Interviewer: The target is a Ricin B lectin domain-containing protein from Penicillium, possibly just one domain of it.

Target sequence: MSLVPGVYRLRTAQPSSSGDMYMELKDGAKWSGVQLAKLKPTSAAQKWNLSKEQDQWILDNESQDNEVLSPLANNSNGQLFGSGLKSKENSILRWKLFQYEGGIWRIENVAFHDKVVDLQEGIAQPGQPIIIYPGRDETVDNQRWHLEKVED

Starting minibinder: MLREFSARLEELSDRFDAAARAGDSREARRERRRLRRESRRLLRESRRYLRRLRREARRGDATPAVRREAERMGVVVFVVELLVEMVDQL

Designer: Every structure and binding effect here is computed, not measured.

Interviewer: The first step mutates the binder's F78->I. What happens?

Designer: It scores below the starting design, which remains our reference. F78, on the binder's third helix, lies against target L72, A73, N74 and F81. With isoleucine, the prediction cannot place the binder reliably. A flat ring probably covers this patch better than a shorter, branched side chain.

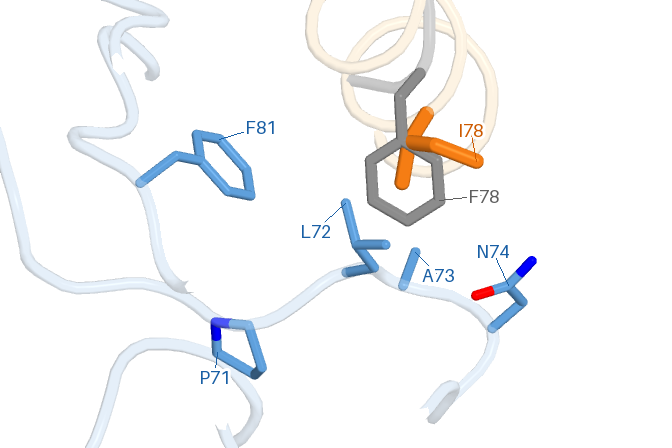
F78->I near target L72, A73, N74 and F81, with the old side chain gray, the new one orange and target residues blue. The close-ups each come from a single predicted structure, whose polar contacts are dashed; the discussion ignores those that don't recur across predictions.

Interviewer: What about R21->Q, on the first helix?

Designer: The prediction is about level, so we keep the reference. R21 forms a salt bridge with target E89, while glutamine finds no lasting partner, and binder E10 stops resting against target K86. That bridge seems dispensable, perhaps because water competes for exposed charges.

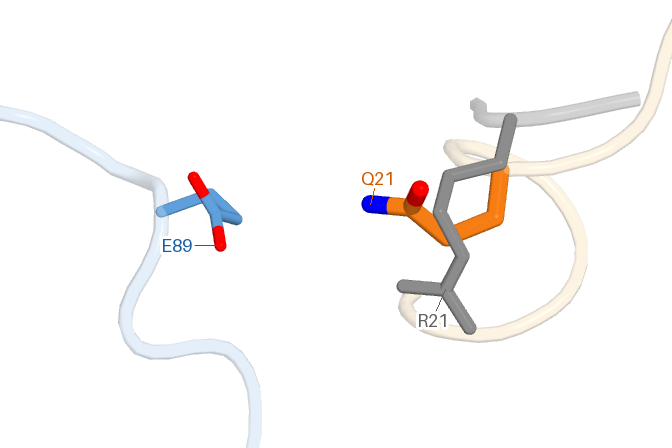
R21->Q beside target E89.

Interviewer: And V75->F, on the third helix?

Designer: It comes out ahead in the prediction and becomes the reference. Valine touches target W31 and F81. Phenylalanine keeps those and also reaches target S32, G33 and L72. Filling that space apparently outweighs the loss of a salt bridge between binder E71 and target K26.

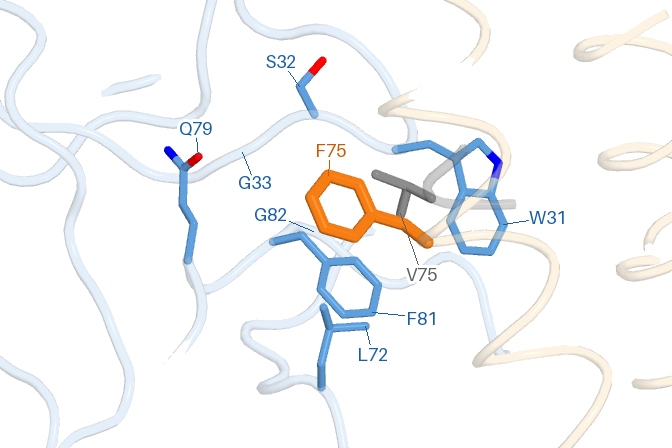
V75->F among target W31, S32, G33, L72 and F81.

Interviewer: How do L9->H and L82->V fare together?

Designer: They score far below the reference and are dropped. On the first helix, L9 sits against target W31; on the third, L82 meets target I92. The variant has no dependable placement. Histidine adds polarity and valine shortens the reach, so either could spoil a hydrophobic contact, but this step cannot separate them.

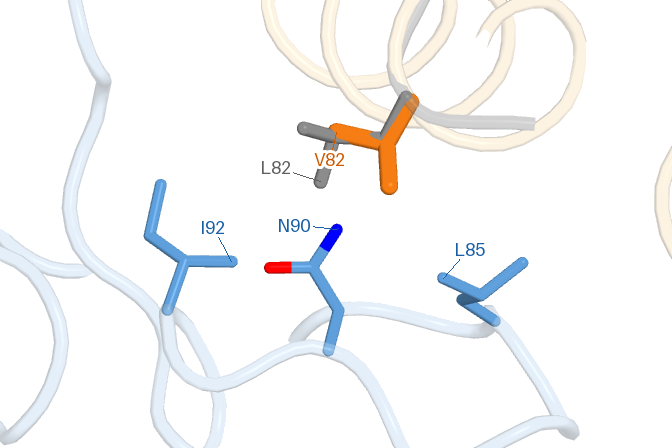
L82->V laid onto the earlier design's pose, near target L85, N90 and I92.

Interviewer: Next comes D14->W with M86->Q.

Designer: That is expected to be a weaker binder, so the reference stays. Tryptophan at 14 still leans on target K86 but cannot make aspartate's salt bridge to it. M86 only grazes target L85, S87 and N90, and glutamine just brushes N90. Binder L9 gains contact with target L85. The lost charge pair is a plausible cost, though neither mutation is isolated.

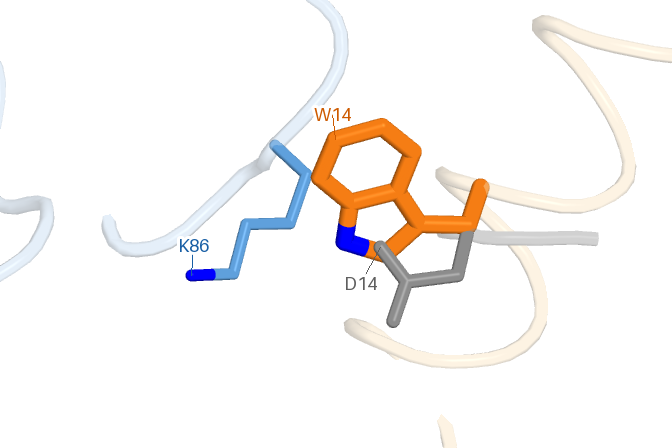
D14->W beside target K86.

Interviewer: What does V76->F do?

Designer: The calculation favors it, and it is carried forward. Both side chains contact target W31, but a ring can offer the indole a broader surface. Binder L2 now meets W31 too, and binder R72 hydrogen-bonds to the backbone of target K30. In exchange, the binder gives up S6's packing against W31, E10's salt bridge to K30 and S13's hydrogen bond to the target's K86 backbone. I infer that a snugger enclosure of W31 matters more.

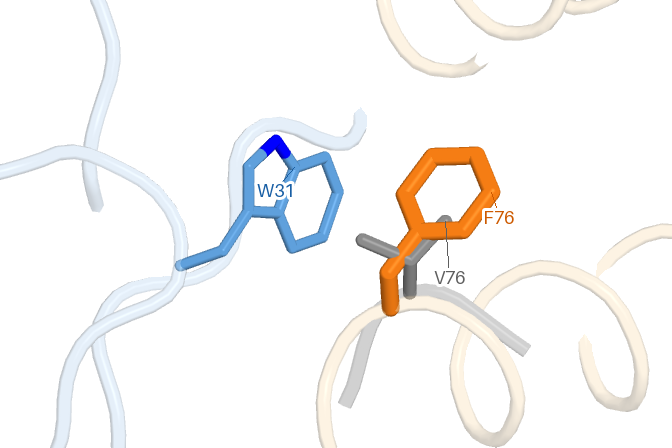
V76->F beside target W31.

Interviewer: And L82->A by itself?

Designer: It falls far behind in the prediction and is set aside. Leucine touches target N90 in this reference, whereas alanine scarcely reaches target A73. Nearby, binder F78 loses target A73, F81 and I92, although binder L9 picks up target L85. That suggests L82 helps seat this part of the helix, in addition to making its own contact.

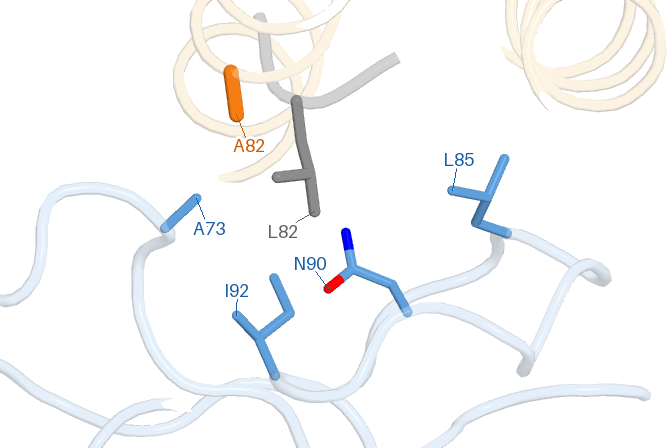
L82->A near target A73, L85, N90 and I92.

Interviewer: Suppose we combine L2->R and F75->Q.

Designer: The calculation strongly disfavors the pair, and the reference holds. L2 lies against target W31, and F75 against target S32, G33, L72 and F81. With both hydrophobic side chains turned polar, no trustworthy complex emerges. Lost nonpolar packing is a likely cause, but I cannot divide it between the positions.

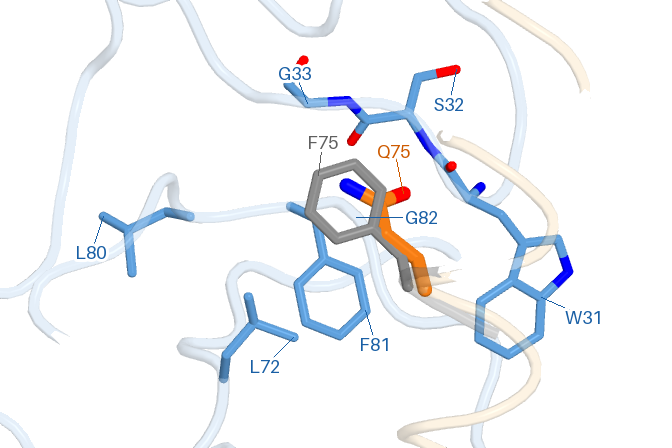
F75->Q laid onto the earlier design's pose, near target W31, S32, G33, L72 and F81.

Interviewer: What about E71->Q, on the third helix?

Designer: It scores much the same as the reference and is not adopted. Glutamate makes only glancing contact with target K26 and Q79, while glutamine hydrogen-bonds to Q79. A bond at the edge may simply replace one with water, leaving little net gain.

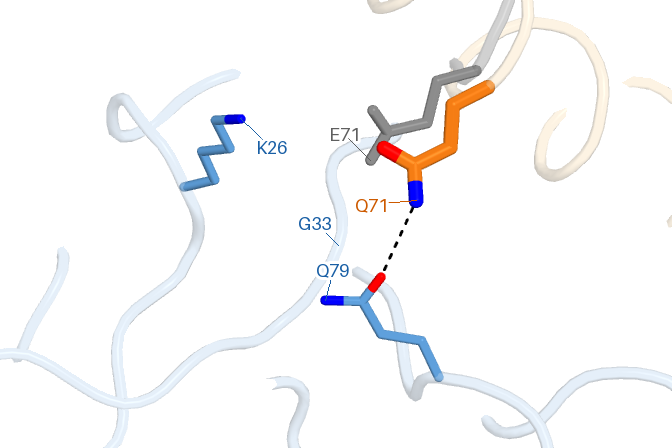
E71->Q near target K26, G33 and Q79.

Interviewer: How does L2->F do, at the start of the first helix?

Designer: It is expected to be a much weaker binder, so leucine stays. L2 rests on target W31, and with phenylalanine the binder's position becomes uncertain. The rigid ring may not fit where leucine does, so hydrophobicity alone seems insufficient.

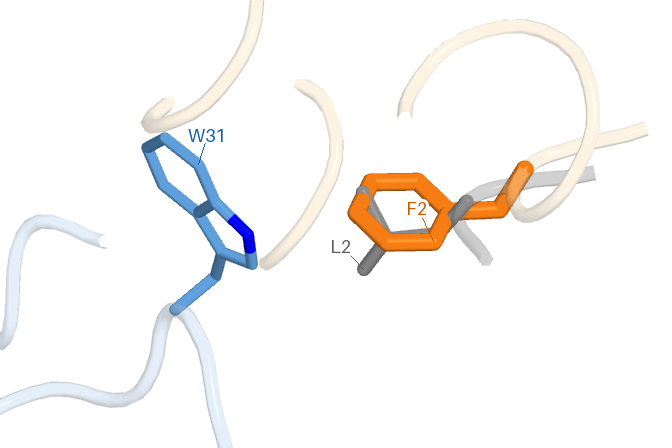
L2->F beside target W31.

Interviewer: And L2->T?

Designer: That also scores far below the reference, which we retain. Threonine is shorter and more polar, and it fails to maintain leucine's contact with target W31. Taken together, the variants suggest that position 2 needs a nonpolar side chain of about leucine's length and shape.

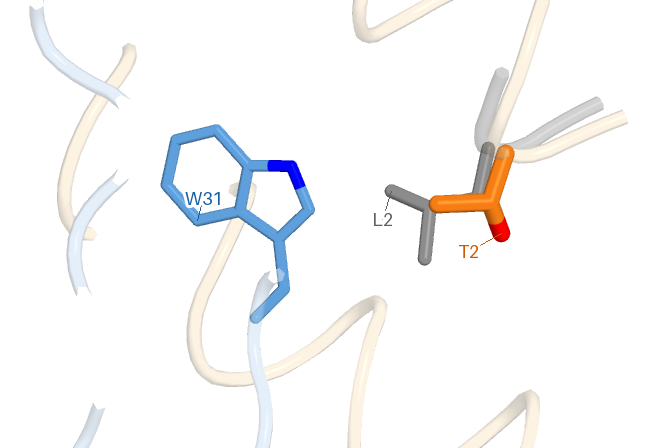
L2->T beside target W31.

Interviewer: What happens with R72->Y?

Designer: It comes out far behind in the prediction and is discarded. Arginine lies along target W31 while hydrogen-bonding to the backbone of target K30. The tyrosine variant yields no convincing arrangement. Arginine's flexible stem and charged tip can do both jobs, which a stiff aromatic side chain probably cannot.

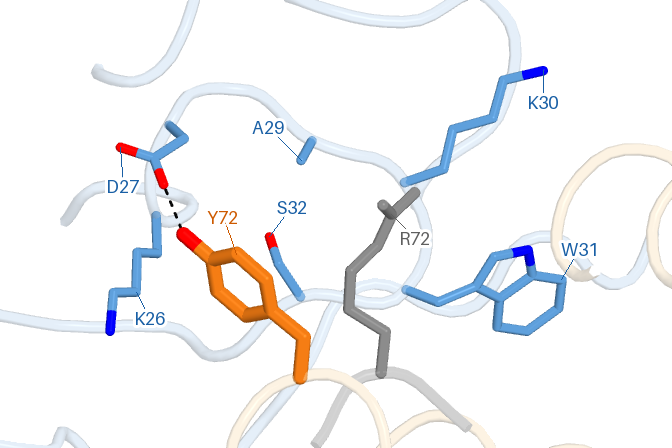
R72->Y near target D27, K30, W31 and S32.

Interviewer: And F76->W?

Designer: The calculation heavily disfavors it, so F76 remains. Phenylalanine fits against target W31, but with tryptophan the binder has no reliable pose. Since valine also scores below phenylalanine, I infer a size optimum, with valine leaving space unfilled and tryptophan crowding it.

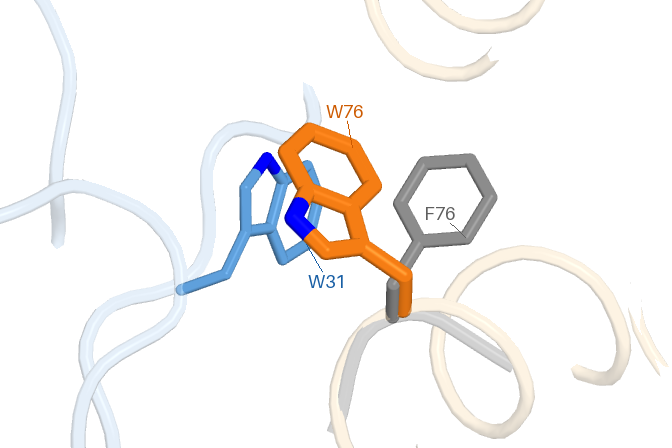
F76->W laid onto the earlier design's pose, beside target W31.

Interviewer: What does L9->K give?

Designer: A much weaker binder is expected, and the reference is unchanged. Leucine presses against target W31, and the lysine variant cannot be positioned with confidence. Burying a charge there is probably costly. The earlier histidine variant also fits a need for nonpolar character, though it carries another mutation.

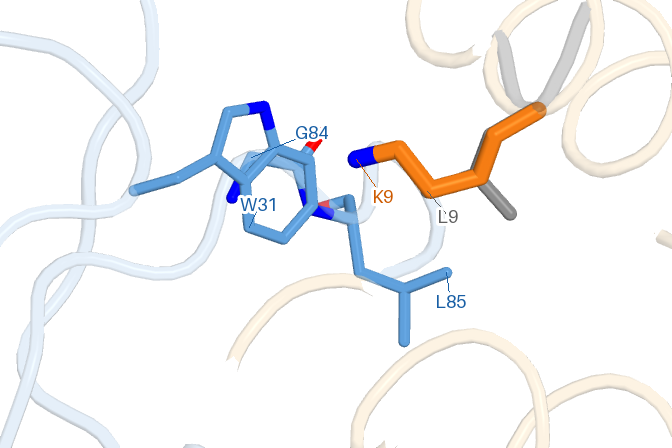
L9->K laid onto the earlier design's pose, near target W31, G84 and L85.

Interviewer: Now S6->D with A20->K, both on the first helix.

Designer: This pair scores above the reference and replaces it. Serine hydrogen-bonds to target W31. Aspartate keeps that bond, nestles against the ring and adds a salt bridge to target K30. A20 has no persistent contact, while lysine pairs with target E89, although binder D17 now sits near that same negative charge. Complementary charges plausibly explain the gain, but neither mutation can claim it alone.

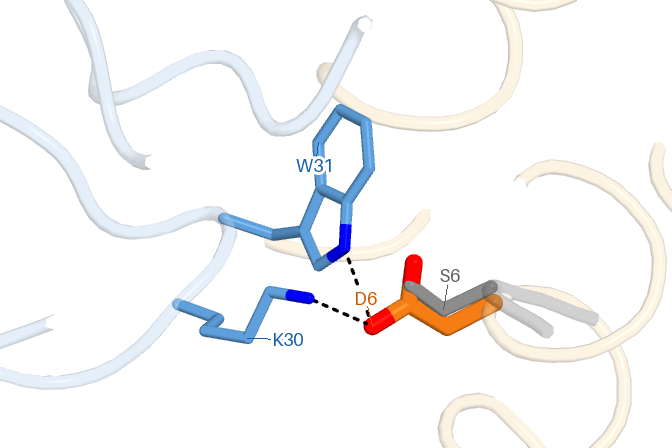
S6->D beside target K30 and W31.

Interviewer: How about F16->V plus L82->F?

Designer: They finish far behind in the prediction, and neither is kept. F16 lies against target S87, a contact valine does not sustain. Phenylalanine at 82 retains leucine's contact with target I92 and adds target A73, while binder S13 loses target K86. The first helix may lose its hold on that loop, or the new ring may sit awkwardly; the pair leaves this open.

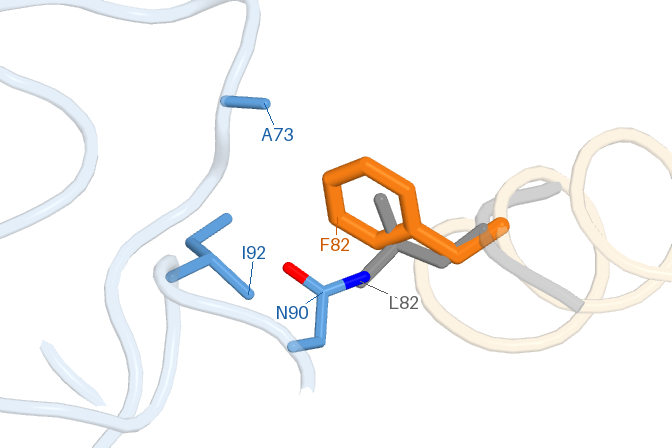
L82->F near target A73, N90 and I92.

Interviewer: What if we go back with F75->V?

Designer: It scores far below the reference, so phenylalanine stays. Valine touches target W31 and F81 but gives up target S32, G33 and L72. Binder D6 loses its hydrogen bond to W31, and binder D14 its packing against target K86. Binder K20, F78 and V79 gain contacts with target E89, P71 and S83 respectively, evidently without compensating. This supports the idea that position 75 needs the ring's reach.

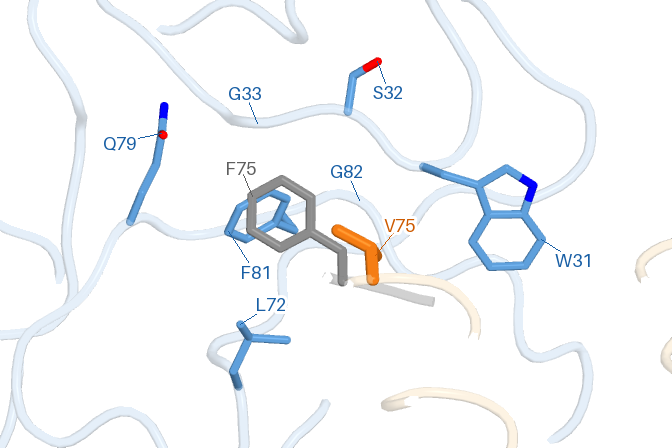
F75->V among target W31, S32, G33, L72 and F81.

Interviewer: And E10->N together with L82->A?

Designer: The calculation disfavors them, and the reference stands. Asparagine trades E10's salt bridge with target K86 for a hydrogen bond to its backbone, touching both K86 and target L85. Alanine loses leucine's contact with target I92 and only skims target A73. Binder S13 and D14 also let go of K86, while binder L9, E71 and F78 gain target L85, K26 and N74 respectively. The setback is smaller than for L82->A alone, but the reference differs, so that does not show that asparagine helps.

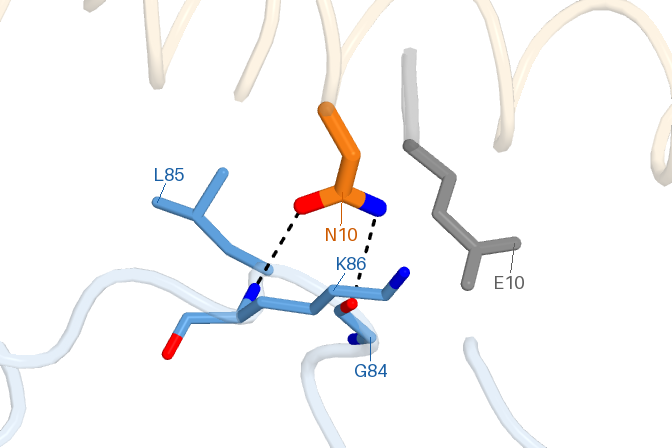
E10->N near target G84, L85 and K86.

Interviewer: Which design is best overall?

Designer: The one carrying V75->F, V76->F, S6->D and A20->K. It scores far above the start, and its interface is predicted with confidence.

Final sequence: MLREFDARLEELSDRFDAAKRAGDSREARRERRRLRRESRRLLRESRRYLRRLRREARRGDATPAVRREAERMGFFVFVVELLVEMVDQL

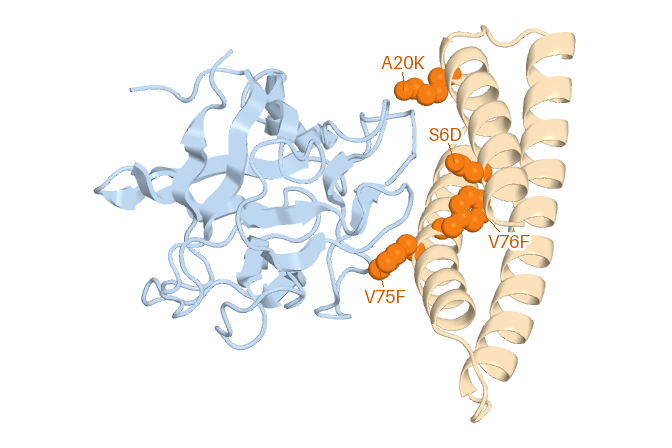
The whole final complex, with the target pale blue, the binder pale orange and side chains that differ from the start as orange spheres.

Interviewer: So what does this target want from a binder?

Designer: The predictions favor a close-fitting enclosure for target W31: leucines at binder positions 2 and 9, phenylalanine at 76 and arginine at 72, with V79 alongside, though that valine is never varied. Next to this, they favor phenylalanines at 75 and 78 over target L72 and F81, and leucine at 82 near target I92.

Around that core, the favored design matches charges, with binder D6 facing target K30, binder E10 and D14 facing target K86, and binder K20 facing target E89. Evidence for those comes only from paired mutations, while the polar swaps at binder positions 21 and 71 make little predicted difference.

The calculations argue against shrinking binder positions 75, 78 or 82, making 2 or 9 polar, and assuming that any large ring suits W31. Phenylalanine at 2, tyrosine at 72 and tryptophan at 76 are all strongly disfavored, so shape appears to matter as much as hydrophobicity.